# Interface mutations in a minibinder for a DUF1659 domain-containing protein

The starting design is a 92-residue minibinder for which modelling finds no settled position on its target, a DUF1659 domain-containing protein from Bacillota. Every structure and every verdict on binding here comes from prediction, not measurement.

Target sequence: MANSTLTDSSLRLEFGKGTEQGSEKQLITSKSFHNVKTTATSDQLYAIAQAVASLQKLPLLTIERKDSSKIVEA

Starting binder: SKASAEAVILIDKDGRVYAFVILRDKNGRIYARIMKNMTKKEFEKELKRLLKKYGVDPEDVEFIFEPPPHFKEQADKLDKDMKFLFKGFPNQ

Co-folded model of the target and the binder:
């Protein structure tokens, strides 16, 4: 029997930088926060993302959680 | 790539500094620091310490002196939440 254990989490936020002049393409900047506790919930991370957004002027467009798991025999 | 930092700064009526500083080192790793109720001299000293620690040239710091509404309350809340949810999150 194999078990999956979540071992690493990170939070990636994408912010809008406006559009290129004469273009419809949205310019994006991202900030990735590593070493998120694996026990953090989506609600908690959403609150973090909104708080980071509230402390700067660029609009928050995307909130992404990236997880890594180890698979081991039980 | 090149290390950099952004600092959103509120200076209140009494001259006290509140700041939200995001630093990016040469490897692209992001570090966040929240500074509360500092004199200008204390802020400058701590900022210099962080820039040196993460290898940020002072010329590569962007300062933003028009903080959004409710900055103090939001910064305080973020500081507490990051401490709780991030491994080894440093604070002052």
């Amino acid at each position: 029997m194999a078990n999956s254990t979540l071992t690493d989490s990170s939070l990636r936020l994408e912010f809008g930088k406006g559009t290129e002049q004469g273009s419809e393409k949205q310019l994006i900047t991202s900030k990735s926060f590593h070493n998120v506790k694996t026990t953090a919930t989506s609600d908690q991370l959403y609150a973090i993302a909104q708080a980071v957004a509230s402390l700067q002027k660029l609009p928050l467009l995307t909130i992404e959680r990236k997880d890594s798991s180890k698979i081991v025999e039980a | 790539s090149k290390a950099s930092a952004e600092a959103v700064i509120l200076i209140d009526k009494d001259g006290r500094v509140y700041a939200f500083v995001i630093l990016r080192d040469k490897n692209g790793r992001i570090y966040a620091r929240i500074m509360k109720n500092m004199t200008k001299k204390e802020f400058e000293k701590e900022l210099k310490r962080l820039l040196k620690k993460y290898g940020v040239d002072p010329e590569d710091v962007e300062f933003i002196f028009e903080p959004p509404p409710h900055f103090k309350e939001q910064a305080d809340k973020l500081d507490k939440d990051m401490k709780f949810l991030f491994k080894g999150f440093p604070n002052q």

Each round mutates the incumbent, the best design up to that point. Mutated positions always belong to the binder.

## 1. M82D and L85R

M82D and L85R put charges in place of two hydrophobic residues of helix 2, neither of which has contacts that can be assigned. Per the model, binding moves downward relative to the starting design. The variant also lacks a reliable placement, so contacts cannot explain the decline. The start remains the incumbent.

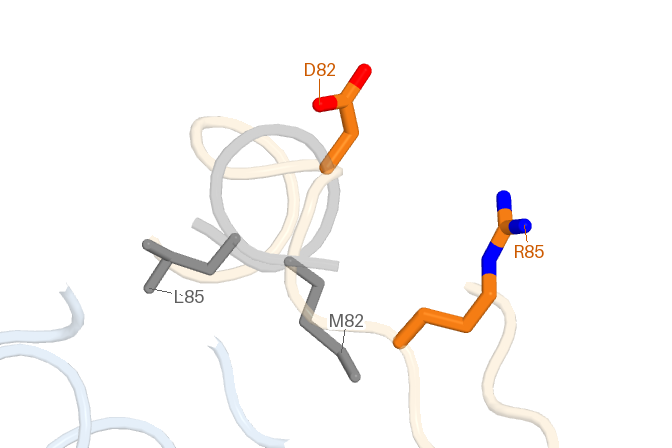
Close-up of M82D and L85R with the old binder laid onto the new pose, old side chains in gray and new in orange; target residues, otherwise blue, are too distant to be drawn. Dashes in these pictures mark polar contacts in a single prediction; the discussion ignores those that don't recur across predictions.

## 2. I30D

I30, in strand 3, likewise has no defined partners. With I30D, predicted binding goes up sharply, and the variant becomes the incumbent. The binder now docks, with D30 lying against target K31, S32 and F33. Its backbone and side chain both hydrogen-bond to the backbone of target S32, suggesting that a short polar residue here lets the two proteins pair their strands.

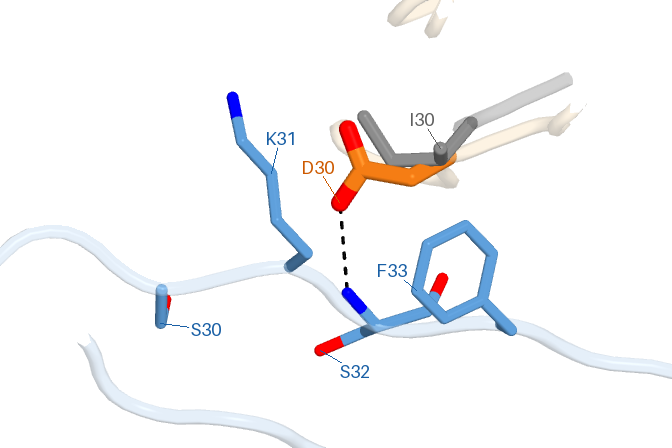
I30D with target S30, K31, S32 and F33.

## 3. R24Y

R24, in strand 2, hydrogen-bonds to the backbone of target S30 while lying near the like charge of target K31. Once R24Y is made, the modelled interaction is severely undermined. No dependable docking remains, perhaps because a rigid ring cannot reproduce arginine's flexible reach to the target backbone. R24 is retained.

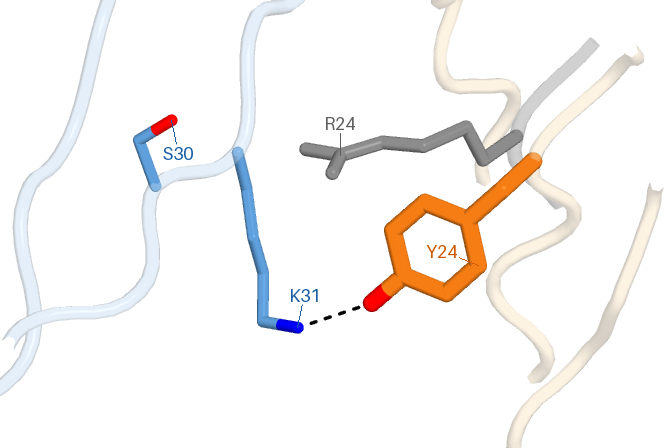
R24Y with target S30 and K31.

## 4. A32W

A32W enlarges a strand 3 residue that rests on target F33. Computed binding moves far downward, and the incumbent stands. The tryptophan touches target K31, S32, F33 and V52 and hydrogen-bonds to the S32 backbone, while binder P68 and M82 also gain contacts. However, binder I22 and D30 leave target F33, and D30 loses its backbone pairing with target S32. The bulky ring probably wedges the strands apart.

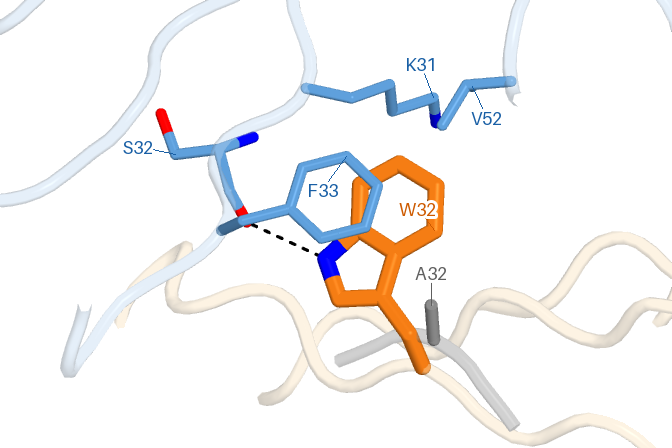
A32W with target K31, S32, F33 and V52.

## 5. I22Q and D30Q

I22, in strand 2, sits against target K31 and F33, and D30 pairs with target S32. With I22Q and D30Q, predicted binding goes down steeply, and the complex loses its defined arrangement. Poorer hydrophobic cover for target F33, a longer side chain at position 30, or both could be responsible. Neither mutation is kept.

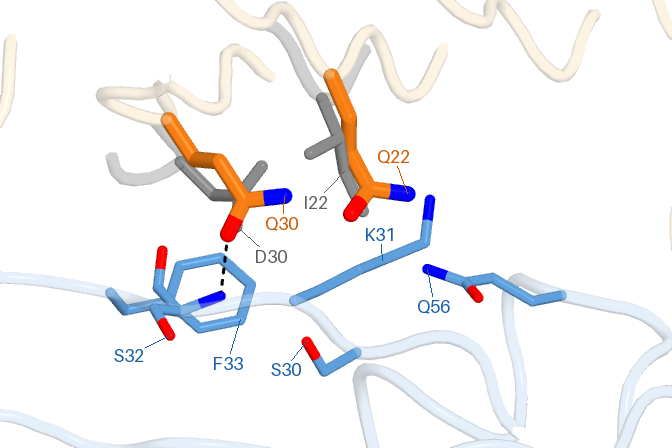
I22Q and D30Q with target S30, K31, S32, F33 and Q56.

## 6. F20W and R24Y

In strand 2, F20 meets V52 and L55 of the target helix, and R24 bonds to target S30. Once F20W and R24Y are made, the computed interaction is greatly weakened, and both are discarded. The binder cannot be placed reliably, but R24Y alone already does this, so the effect of F20W is unknown.

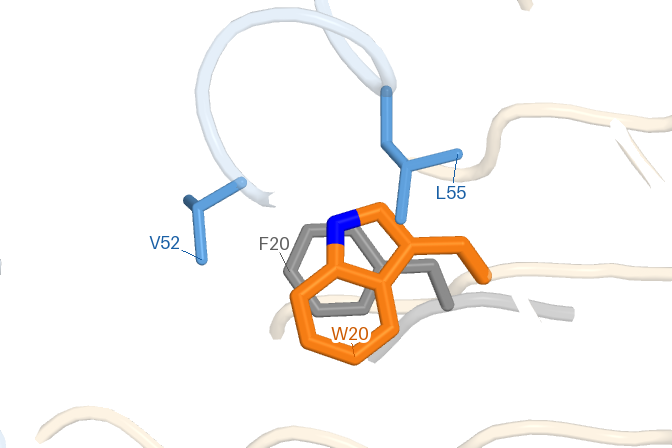
F20W with target V52 and L55.

## 7. F84E

F84E alters a helix 2 residue whose backbone hydrogen-bonds to target K37. Per the model, binding moves upward, making this the incumbent. E84 keeps the same bond, while a backbone hydrogen bond from binder E66 to target K57 disappears. These contacts do not account for the gain.

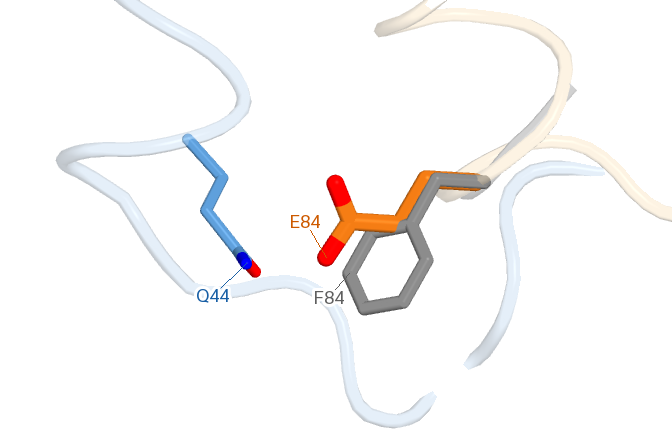
F84E with target Q44.

## 8. E66I

Loop residue E66 forms a salt bridge with target K57. With E66I, predicted binding stays about where it is. Isoleucine finds no lasting partner, so the bridge seems to contribute little, as is common for charge pairs that compete with water. The incumbent keeps E66.

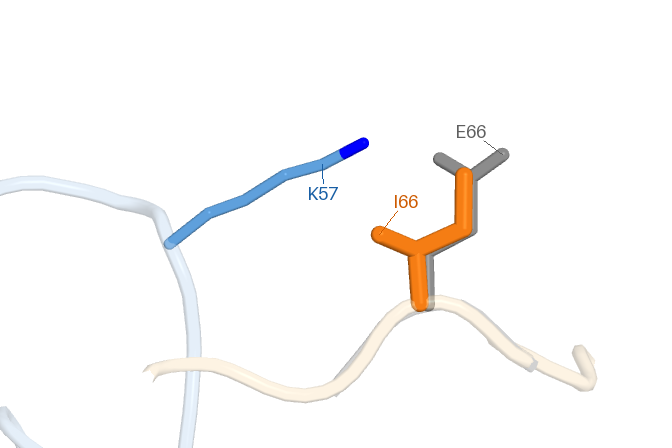
E66I with target K57.

## 9. R29Y and D81L

R29, in strand 3, lies against target H34, and D81, in helix 2, against target I48. Once R29Y and D81L are made, the modelled interaction is strengthened, and both are carried forward. Y29 stays on target H34, while L81 covers target A47 as well as I48. Leucine plausibly suits this nonpolar patch better than a carboxylate, and tyrosine may sit well on histidine, but their contributions cannot be separated.

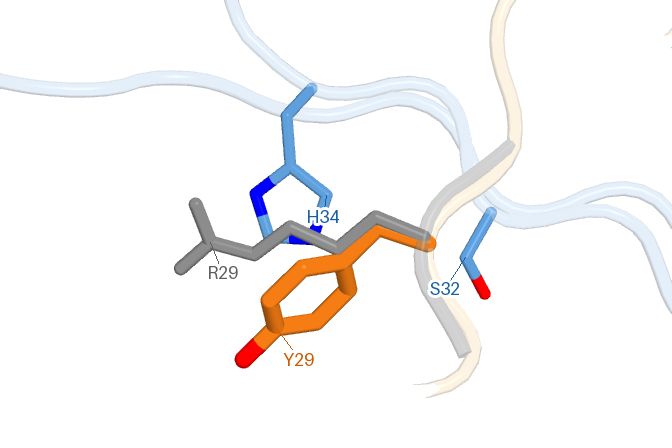
R29Y with target S32 and H34.

## 10. D30S

D30S removes the charge from a residue that touches target K31 and F33 and bonds through both backbone and side chain to target S32. Computed binding moves neither up nor down appreciably. Serine preserves that packing and the backbone pairing, although the side-chain bond goes and binder I22 slips off target F33. Neither the charge nor the extra bond appears essential. D30 stays.

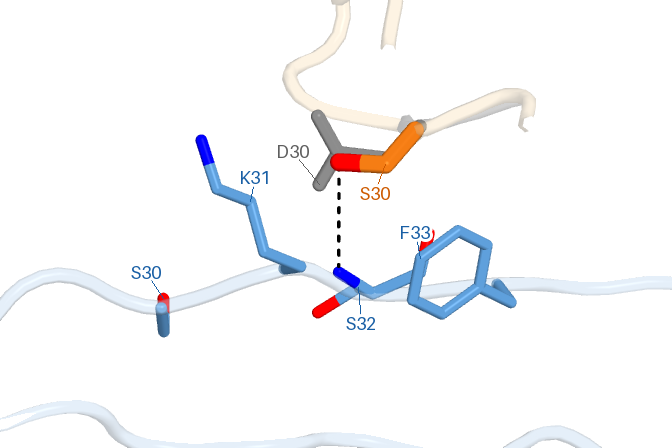
D30S with target S30, K31, S32 and F33.

## 11. D30I

D30I returns the starting residue to the position paired with target S32. Predicted binding goes down, and the incumbent is unchanged. Isoleucine touches target S32 and F33 but makes neither of aspartate's hydrogen bonds, and binder R24 is no longer near target K31. The branched hydrophobic side chain probably disturbs the alignment of the strands.

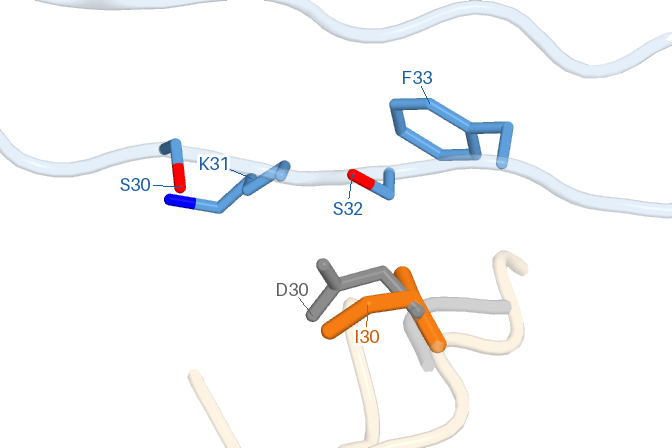
D30I with target S30, K31, S32 and F33.

## 12. R24Q and L81K

R24 bonds to the backbone of target S30, and L81 covers target A47 and I48. Once R24Q and L81K are made, the modelled interaction is undermined, so neither is adopted. Glutamine avoids the like charge of target K31 but only grazes target S30. Lysine keeps leucine's partners, while binder L78 loses target I48. The missing hydrogen bond and the charge on a nonpolar patch are both plausible causes.

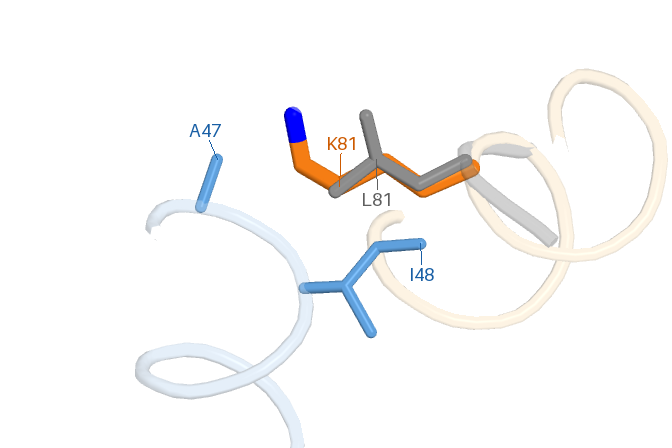
L81K with target A47 and I48.

## 13. F86P

F86P replaces a loop residue nestled among target F33, H34, N35, V36 and I48. Per the model, binding moves downward, and F86 is retained. Proline merely brushes target K37, binder E84 and L85 lose their backbone bonds to that residue, and binder I22 leaves target F33. Binder F89 picks up target V36 and I48 without making up the difference. The ring at position 86 likely both fills this site and holds the neighboring backbone in place.

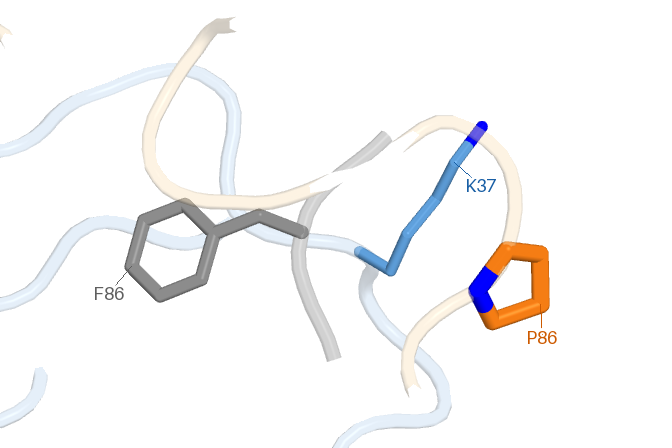
F86P with target K37, the old binder laid onto the new pose.

## 14. E84F

E84F restores phenylalanine where the binder backbone bonds to target K37. Predicted binding essentially stays put, and the incumbent keeps E84. The bond persists, as it needs no particular side chain. The gain in round 7 may therefore depend on the surrounding sequence or reflect variation in the predictions.

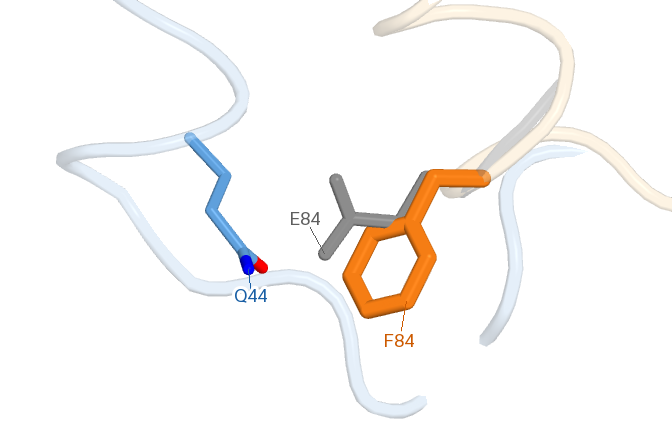
E84F with target Q44.

## 15. K87L

Loop residue K87 lies along target N35 and K37, pairs backbones with N35, and hydrogen-bonds to the backbone of target T7. Once K87L is made, the computed interaction is preserved at about the incumbent's level. Leucine keeps everything except the bond to target T7, suggesting that backbone pairing and aliphatic contact suffice. K87L is not carried forward.

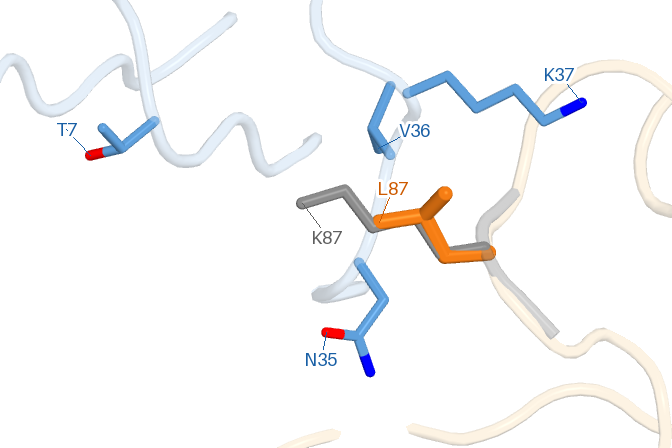
K87L with target T7, N35, V36 and K37.

## 16. F20L and D30I

F20L shrinks the residue facing target V52 and L55, and D30I replaces the partner of target S32. Modelled binding moves far downward, leaving no credible docking, and the incumbent stands. D30I alone is less damaging in round 11, so F20L appears to add to the loss, perhaps by reaching the target helix less well.

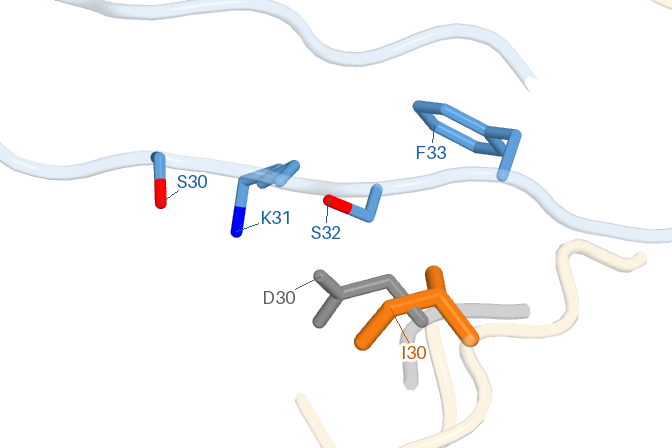
D30I with target S30, K31, S32 and F33.

## 17. D30L and L81F

D30 pairs with the target strand at S32, and L81 meets the target helix at A47 and I48. With D30L and L81F, predicted binding goes down sharply, and both are dropped. The binder has no clear placement, possibly because extra bulk disturbs both regions at once, but this round alone cannot apportion the loss.

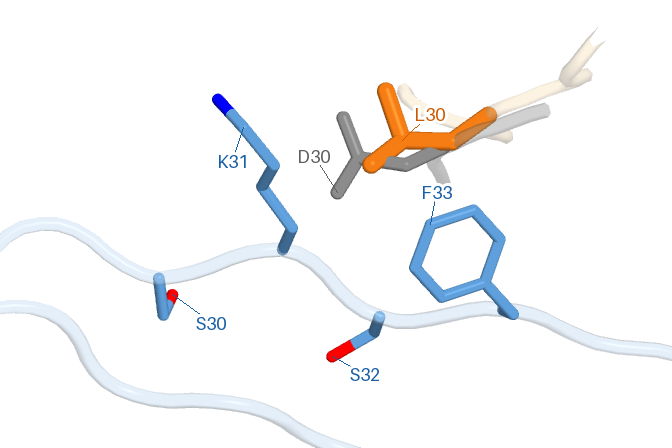
D30L with target S30, K31, S32 and F33.

## 18. D30L

D30, the partner of target S32, now changes by itself. Once D30L is made, the modelled interaction is weakened, and aspartate stays. Leucine contacts target K31, S32 and F33 without the hydrogen bonds, and binder I22 and R24 draw away from target F33 and K31, respectively. Like isoleucine, it seems to obstruct strand pairing. The larger loss in round 17 implies a further cost from L81F, at least alongside D30L.

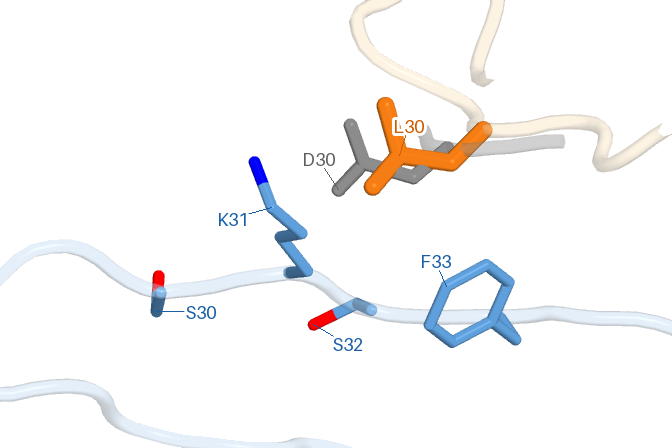
D30L with target S30, K31, S32 and F33.

## 19. A75L

A75L enlarges a helix 2 residue that only just reaches target L55. Per the model, binding moves neither up nor down to any clear degree. Leucine makes fuller contact with target L55, but binder L78 loses target I48, and the two changes may cancel. A75 remains.

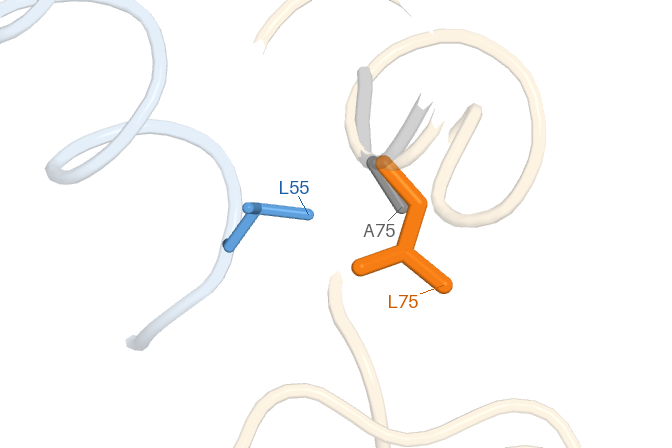
A75L with target L55.

## The final design and what the target favors

The best design is the incumbent from round 9. It carries R29Y, I30D, D81L and F84E and is predicted to bind far better than the start, with a well-defined interface.

Final binder: SKASAEAVILIDKDGRVYAFVILRDKNGYDYARIMKNMTKKEFEKELKRLLKKYGVDPEDVEFIFEPPPHFKEQADKLDKLMKELFKGFPNQ

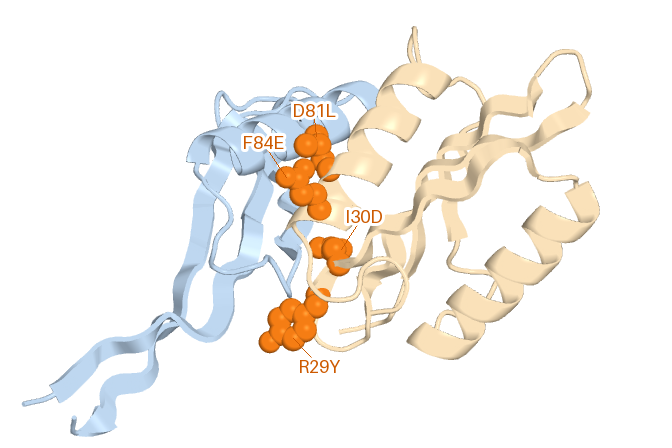
The whole final complex, with the target pale blue, the binder pale orange and side chains that differ from the start as orange spheres.

Above all, the predictions favor backbone pairing with the target strand at S32. Binder position 30 supports this with a small polar side chain, aspartate or serine, whereas isoleucine and leucine lose the pairing. Nearby, alanine is strongly preferred to tryptophan at position 32, and arginine to tyrosine at position 24, despite the like charge of target K31. Binder I22 covers target F33, although its role is never isolated.

The target helix, from A47 to L55, appears to want nonpolar partners, supplied by binder F20, F71, L78 and L81. The preference for phenylalanine at position 20 and leucine at position 81 rests on paired mutations, as does that for tyrosine at position 29, beside target H34. Along the target loop from H34 to K37, the predictions favor the ring of binder F86 over proline, with backbone hydrogen bonds on either side of it.

Binder positions 66, 75, 84 and 87 tolerate the substitutions tried. The changes to avoid are those predicted to break backbone pairing with the target strand or loop, even when the new side chain touches more of the target.